The target was ENY2, a small helical transcription and mRNA export factor, here from fabids. The site was a long stretch of mostly hydrophobic helical surface, bordered by charged side chains and met chiefly by the first and third helices of a 72-residue minibinder.

Target sequence: MNIMLRRKSVNRPPTPSVMENQGKEPTLQELINIELIESGEKERLMELLRERLIECGWKDEMKALCRAFIKKKGRNNVTVDDLVHVITPKGRASIPDSIKAELLQRIRAFLVSTAL

Starting binder: ESIREKKKELIAAIASEENISEGLKLVEDYKKGGHHFNHKKILVIKVFMILFDLLDQLAGSYLKEMIKDFIN

Structure prediction before any mutation:
Amino acid sequence: MNIMLRRKSVNRPPTPSVMENQGKEPTLQELINIELIESGEKERLMELLRERLIECGWKDEMKALCRAFIKKKGRNNVTVDDLVHVITPKGRASIPDSIKAELLQRIRAFLVSTAL
Amino acid sequence: ESIREKKKELIAAIASEENISEGLKLVEDYKKGGHHFNHKKILVIKVFMILFDLLDQLAGSYLKEMIKDFIN
């Protein structure tokens, strides 16, 4: 495990196209995401997140941010995708750590069930 | 198999790193080009990257649904 063996290949362009072996062998992260989707656990995590975000007032706060952005730019100058792009980073940053921790433990429990 | 062992390593990493703020900081340092992380910290970073990527997907999906409803 010689991660430090690679000196900086700075100034070398990364491979410009997606040359990972498409469909050959997924990374561990990709496999876990597929397992979450196929088991329905990703949908359950979505429902949990939605419930917690409503309970803590996050949804109302995001609506207020949307209204402010639309007011600033003018309704005719704003698309759904513009709002999603601008608001998503703010939404992610405002998710309480307690909710993130709950989701992390649910992911851990899922991994335990599929590893054993 | 190798996948099973890697999952066990991730499970152990999650149990040992419950402070979300520290996990966020680690991920940000890693993305900025920090490269002097031992194997255990790289596992922790990957776990938090999975969590944060999932949070981004879920939050984005929910926001898109909410915004479509809000605009209509």
């Amino acid at each position: 495990m010689n991660i430090m063996l690679r000196r900086k290949s700075v100034n070398r362009p990364p491979t410009p196209s997606v040359m990972e072996n498409q469909g050959k062998e997924p990374t561990l992260q990709e496999l876990i995401n597929i397992e979450l989707i196929e088991s329905g656990e990703k949908e359950r995590l979505m429902e949990l997140l939605r419930e917690r975000l409503i309970e803590c007032g996050w949804k109302d706060e995001m609506k207020a941010l949307c209204r402010a952005f639309i007011k600033k730019k003018g309704r005719n100058n704003v698309t759904v995708d513009d709002l999603v792009h601008v608001i998503t980073p703010k939404g992610r940053a405002s998710i309480p750590d307690s909710i993130k921790a709950e989701l992390l433990q649910r992911i851990r429990a899922f991994l335990v069930s599929t590893a054993l | 198999e190798s996948i099973r062992e890697k999952k066990k390593e991730l499970i152990a990493a999650i149990a040992s790193e419950e402070n979300i703020s520290e996990g966020l900081k680690l991920v940000e340092d890693y993305k900025k080009g920090g490269h002097h992380f031992n194997h255990k910290k790289i596992l922790v970073i990957k776990v938090f990257m999975i969590l944060f990527d999932l949070l981004d997907q879920l939050a984005g999906s929910y926001l898109k649904e909410m915004i479509k409803d809000f605009i209509n």

Every structure, gain, loss and neutral result below was computed, not measured. Each design was built from and compared with the reference, the best binder up to that point. Replacements and numbered positions always belong to the binder.

Design 1 changed I to L at position 14 and E to R at position 17, leaving predicted affinity about level. In helix 1, L14 kept the packing against target R108 but not target L104. Loop residue R17 found no lasting partner. The starting binder remained the reference.

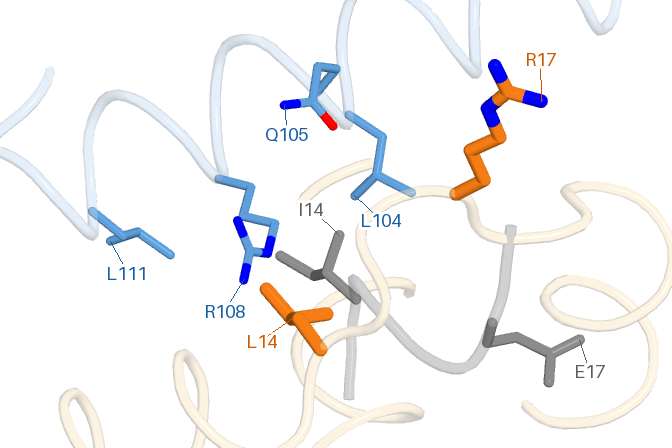
Positions 14 (I to L) and 17 (E to R), old side chains gray and new orange, with target L104, Q105, R108 and L111 in blue. The close-ups each come from a single predicted structure, whose polar contacts are dashed; the discussion ignores those that don't recur across predictions.

Design 2, I to K at position 50 and M to F at position 66, gave a predicted loss. Both lay in helix 3. K50 added target N33 to its contact with target Q29, while F66 traded target K59 for C66. Polar links to target K42 and R50 disappeared elsewhere, possibly contributing.

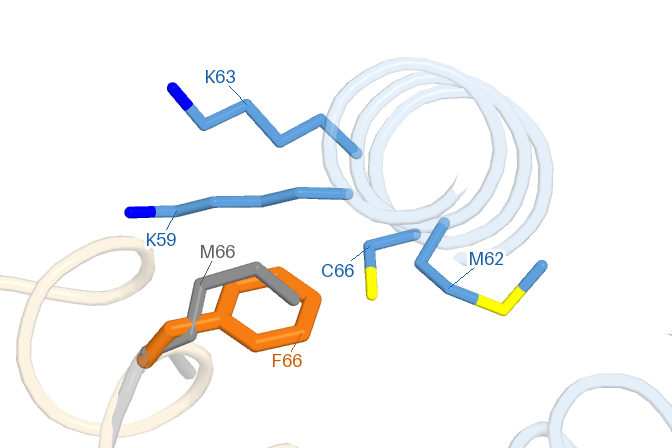
M to F at position 66, with target K59, M62, K63 and C66.

Design 3 combined E to I at position 17 with F to M at position 52, and predicted affinity was higher. Where E17 had grazed target L104, I17 made a backbone hydrogen bond to target R108, perhaps reflecting a better-placed loop. Position 52 stayed marginal, and helix 1 gained hydrophobic packing. Both replacements entered the reference.

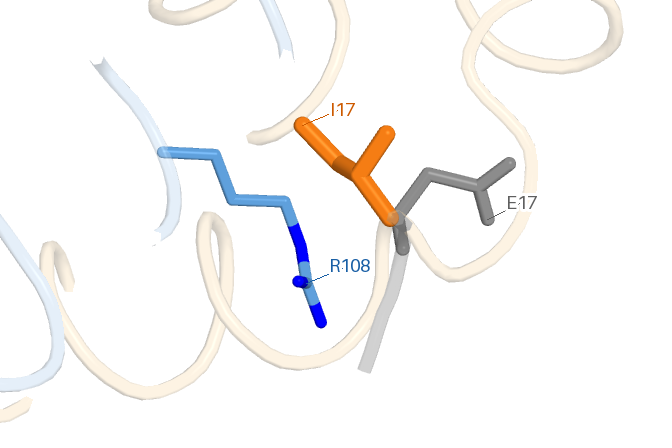
E to I at position 17 beside target R108, with the old binder overlaid on the new pose.

In design 4, K to F at position 7 and L to W at position 55 were predicted to weaken binding. F7 gained packing against target I32 and E35. W55, in helix 3, reached target I95 but left target L49, so the indole may have fitted less well than leucine.

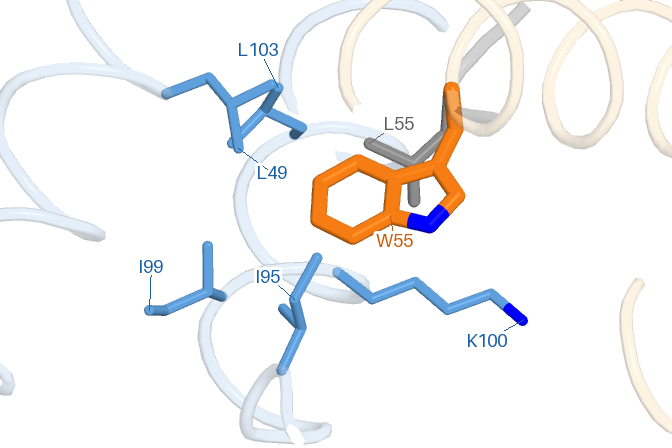
L to W at position 55, with target L49, I95, K100 and L103.

Design 5 changed L to D at position 24 and L to Y at position 51, lowering predicted affinity. D24, in helix 2, hardly reached the target. Y51 left target I32 and hydrogen-bonded to the backbone of target K100. The binder shifted, suggesting that the ring was accommodated at a cost elsewhere.

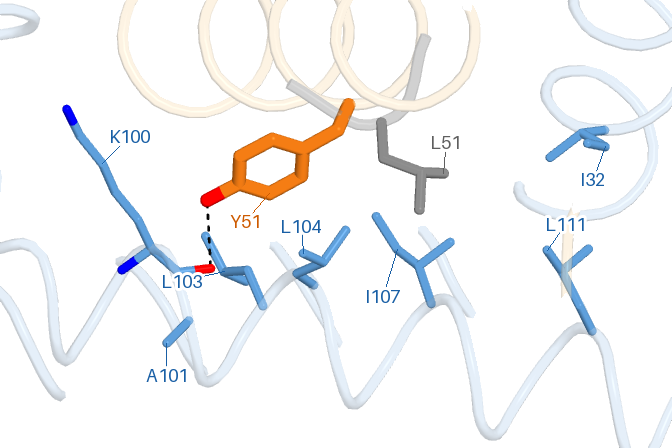
L to Y at position 51, with target I32, K100, L103, L104 and I107.

Design 6 paired I to L at position 11 with L to V at position 51, for a predicted loss. Position 11 moved from target A115 to L111 and V112, and the shorter V51 exchanged target I32 and I107 for L104. Backbone hydrogen bonds to target R108 vanished, a plausible cost of these conservative replacements.

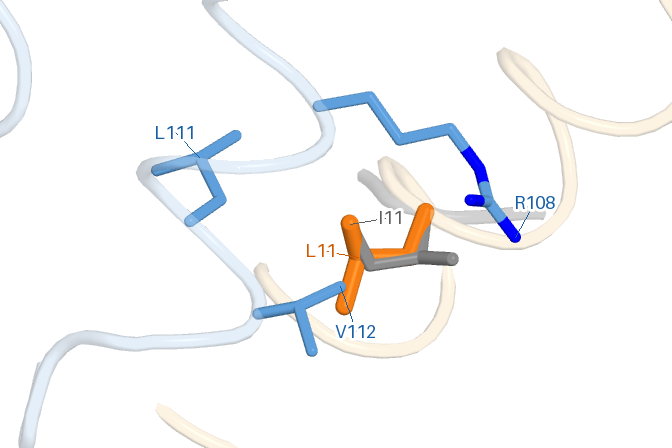
I to L at position 11 near target R108, L111 and V112, with the old binder overlaid on the new pose.

Design 7 changed A to T at position 13, V to A at position 47 and L to Q at position 54, producing a large predicted gain. Neither T13 nor A47 held a target contact. L54 had only brushed the surface, whereas Q54 hydrogen-bonded to the backbone of target Q29 and lay against target I32, N33 and L36. Glutamine, offering both packing and an amide, seemed the likeliest contributor, though it was not tested alone. All three were carried forward.

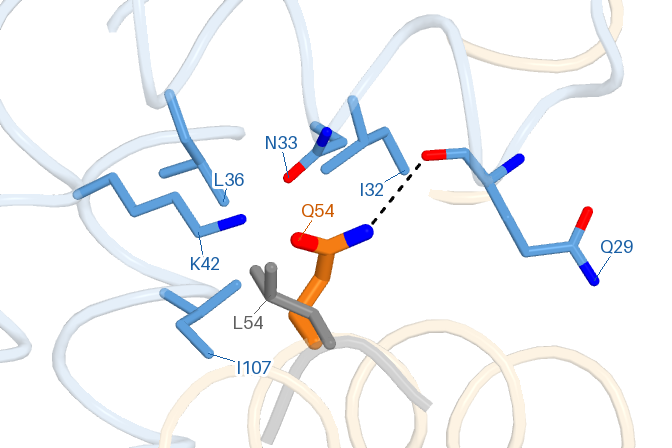
L to Q at position 54, with target Q29, I32, N33 and L36.

With L to I at position 24 and L to W at position 63, design 8 had much lower predicted affinity. Position 24 kept its partners. W63 gained a hydrogen bond to target T88 but swapped target M62 for I95. Helix 3 lost hydrogen bonds to target K42 and R92, suggesting that the bulky ring disturbed its seating.

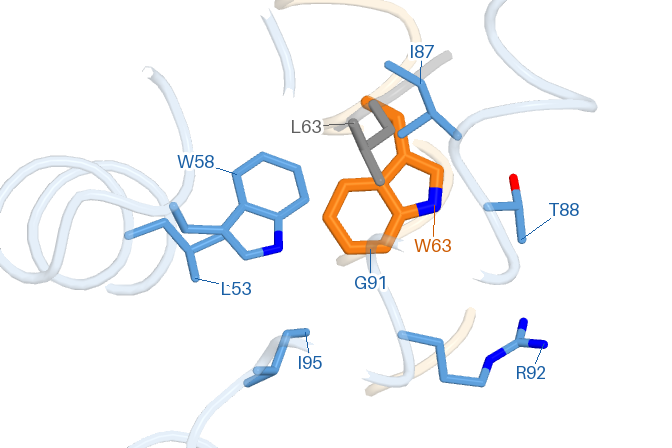
L to W at position 63, with target W58, T88, G91 and I95.

Design 9, I to Y at position 50 and A to L at position 59, brought a large predicted loss. Y50 exchanged target L28 for I32, and L59 pressed against target W58, R92 and I95. Positions 14 and 20 lost packing, so added bulk on helix 3 may have displaced the other helices.

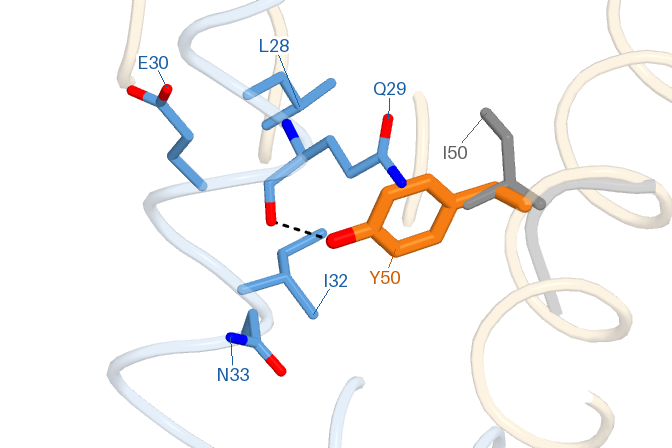
I to Y at position 50, with target L28, Q29 and I32.

Design 10 changed E to M at position 1 and M to F at position 66, with little predicted effect. M1 stayed off the interface, while F66 kept target K59 and M62 and added K63. Phenylalanine thus appeared tolerated here, but the reference stood.

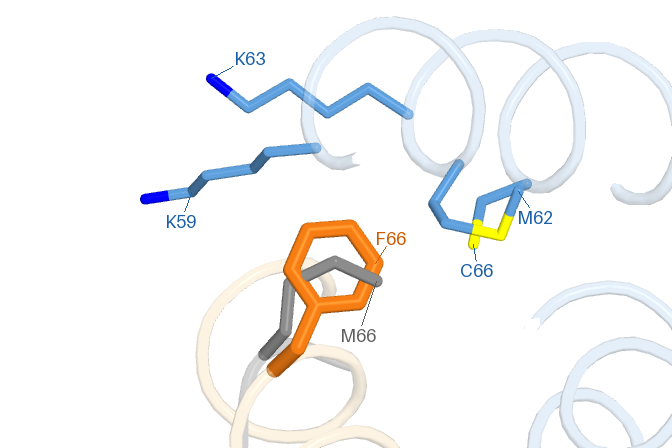
M to F at position 66, near target K59, M62, K63 and C66.

In design 11, F to M at position 48 and I to L at position 71 were predicted to strengthen binding. M48 merely skimmed target L104. L71 preserved the packing against target V80 and L83 and added a backbone hydrogen bond to target R75, while binder K68 reached target V80. The end of helix 3 may have been better anchored. This became the reference.

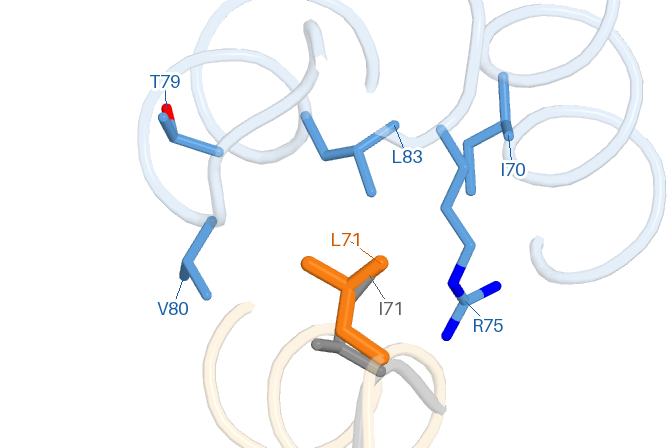
I to L at position 71, with target R75, V80 and L83.

Design 12 changed A to K at position 15, I to K at position 50 and I to F at position 67, and predicted affinity hardly moved. K15 lost a backbone hydrogen bond to target R108, while K50 gained one to target Q29. F67 left target V80 for C66 and I87. These exchanges may have cancelled, and none was kept.

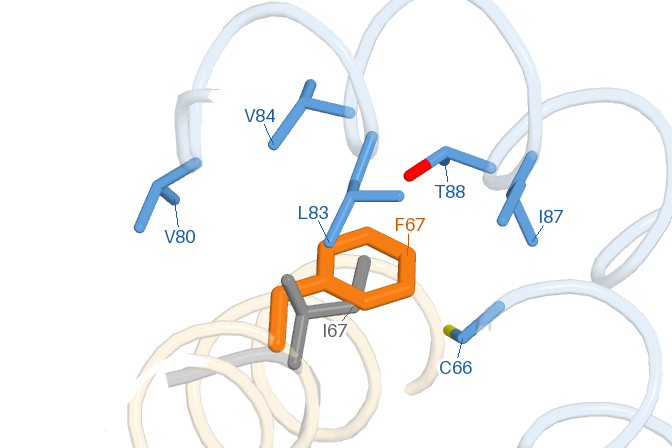
I to F at position 67, with target C66, V80, L83, V84 and I87.

Design 13 carried Y to K at position 62 and F to M at position 70, and predicted affinity fell. K62 formed a salt bridge with target E47 but lost tyrosine's contacts with target L53 and W58. M70 withdrew from target C66, R67 and I70. The charge pair apparently could not offset the lost packing.

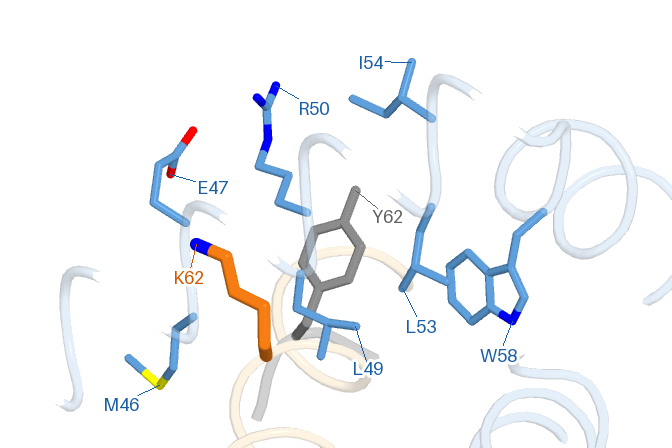
Y to K at position 62, with target E47, R50, L53 and W58.

Design 14, L to V at position 63 and F to I at position 70, was predicted to be roughly neutral. V63 still met target W58 and T88, and binder I70 retained target K63 and C66. Smaller branched hydrophobes seemed adequate, though the reference was unchanged.

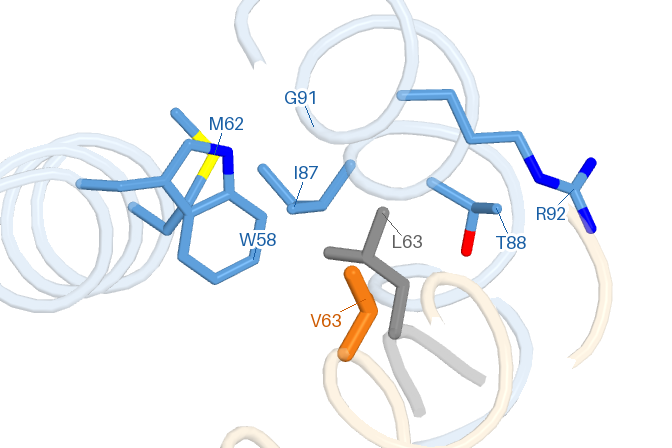
L to V at position 63, with target W58, M62, I87 and T88.

Design 15 changed L to K at position 55 and L to D at position 63, and predicted affinity dropped sharply. K55 kept leucine's partners but put a positive charge near target K100. D63 formed a salt bridge with target R92 while abandoning target W58, M62, T88 and G91. Repulsion and lost hydrophobic contact probably both mattered.

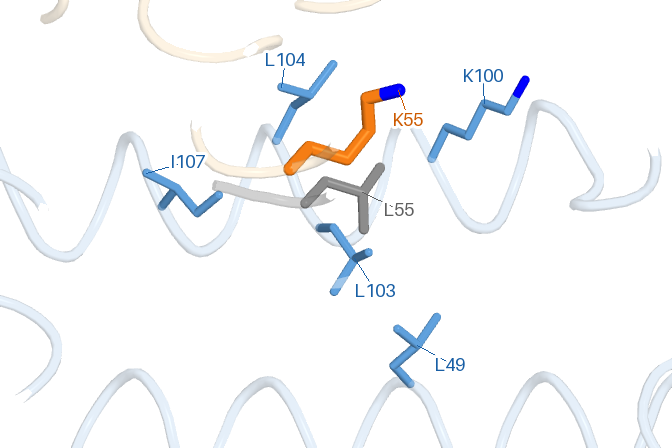
L to K at position 55, with target K100, L103 and L104.

Design 16 combined L to Q at position 55, Y to V at position 62 and L to K at position 63, giving a predicted loss. Q55 added a hydrogen bond to the backbone of target K100, but V62 lost target L53 and W58, and K63 lost target M62, T88 and G91. Placing polar groups among hydrophobic neighbours may also have been costly.

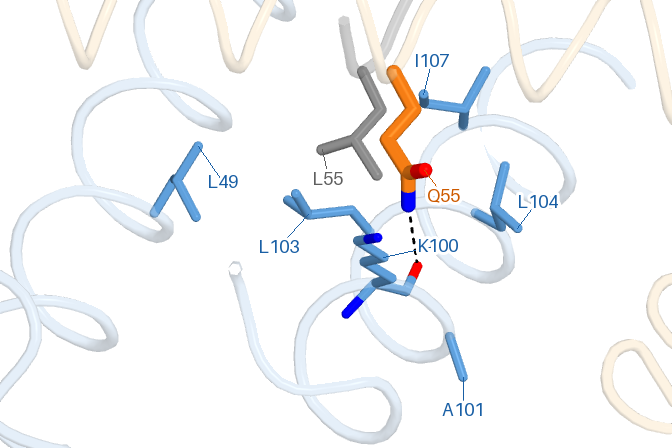
L to Q at position 55, with target K100, L103 and L104.

Design 11 was the best overall, a large predicted gain over the start, with a confidently modelled interface. It carried T13, I17, A47, M48, M52, Q54 and L71.

Final binder: ESIREKKKELIATIASIENISEGLKLVEDYKKGGHHFNHKKILVIKAMMILMDQLDQLAGSYLKEMIKDFLN

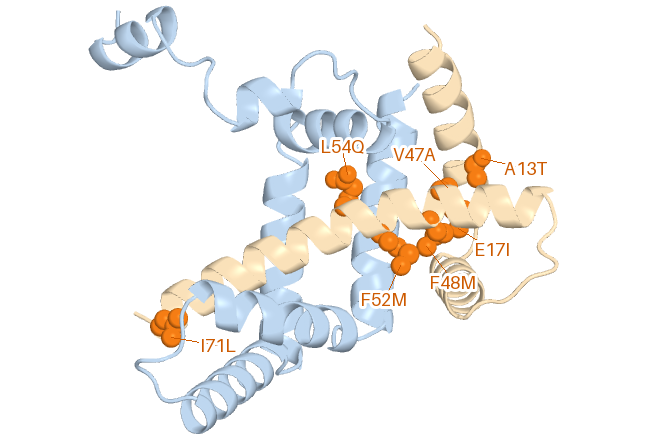
The final complex, target pale blue and binder pale orange, with side chains that differ from the start as orange spheres.

The predictions favored a largely hydrophobic face along helix 3: leucine at position 51 against target I107, leucine at 55 against target L103 and L104, tyrosine at 62 and leucine or valine at 63 beside target W58, and hydrophobes at 67 and 71 over target V80 and L83. They also favored designs with glutamine at 54 reaching the backbone of target Q29, and with backbone hydrogen bonds to target R108 around positions 14 to 17. Positions 66 and 70 tolerated some hydrophobic alternatives.

Designs with added bulk at 51, 55, 59 or 63, or with polar or charged side chains at 55 or 63, were disfavored, although each carried other replacements too. New salt bridges did not rescue predicted affinity when packing around target W58 was given up.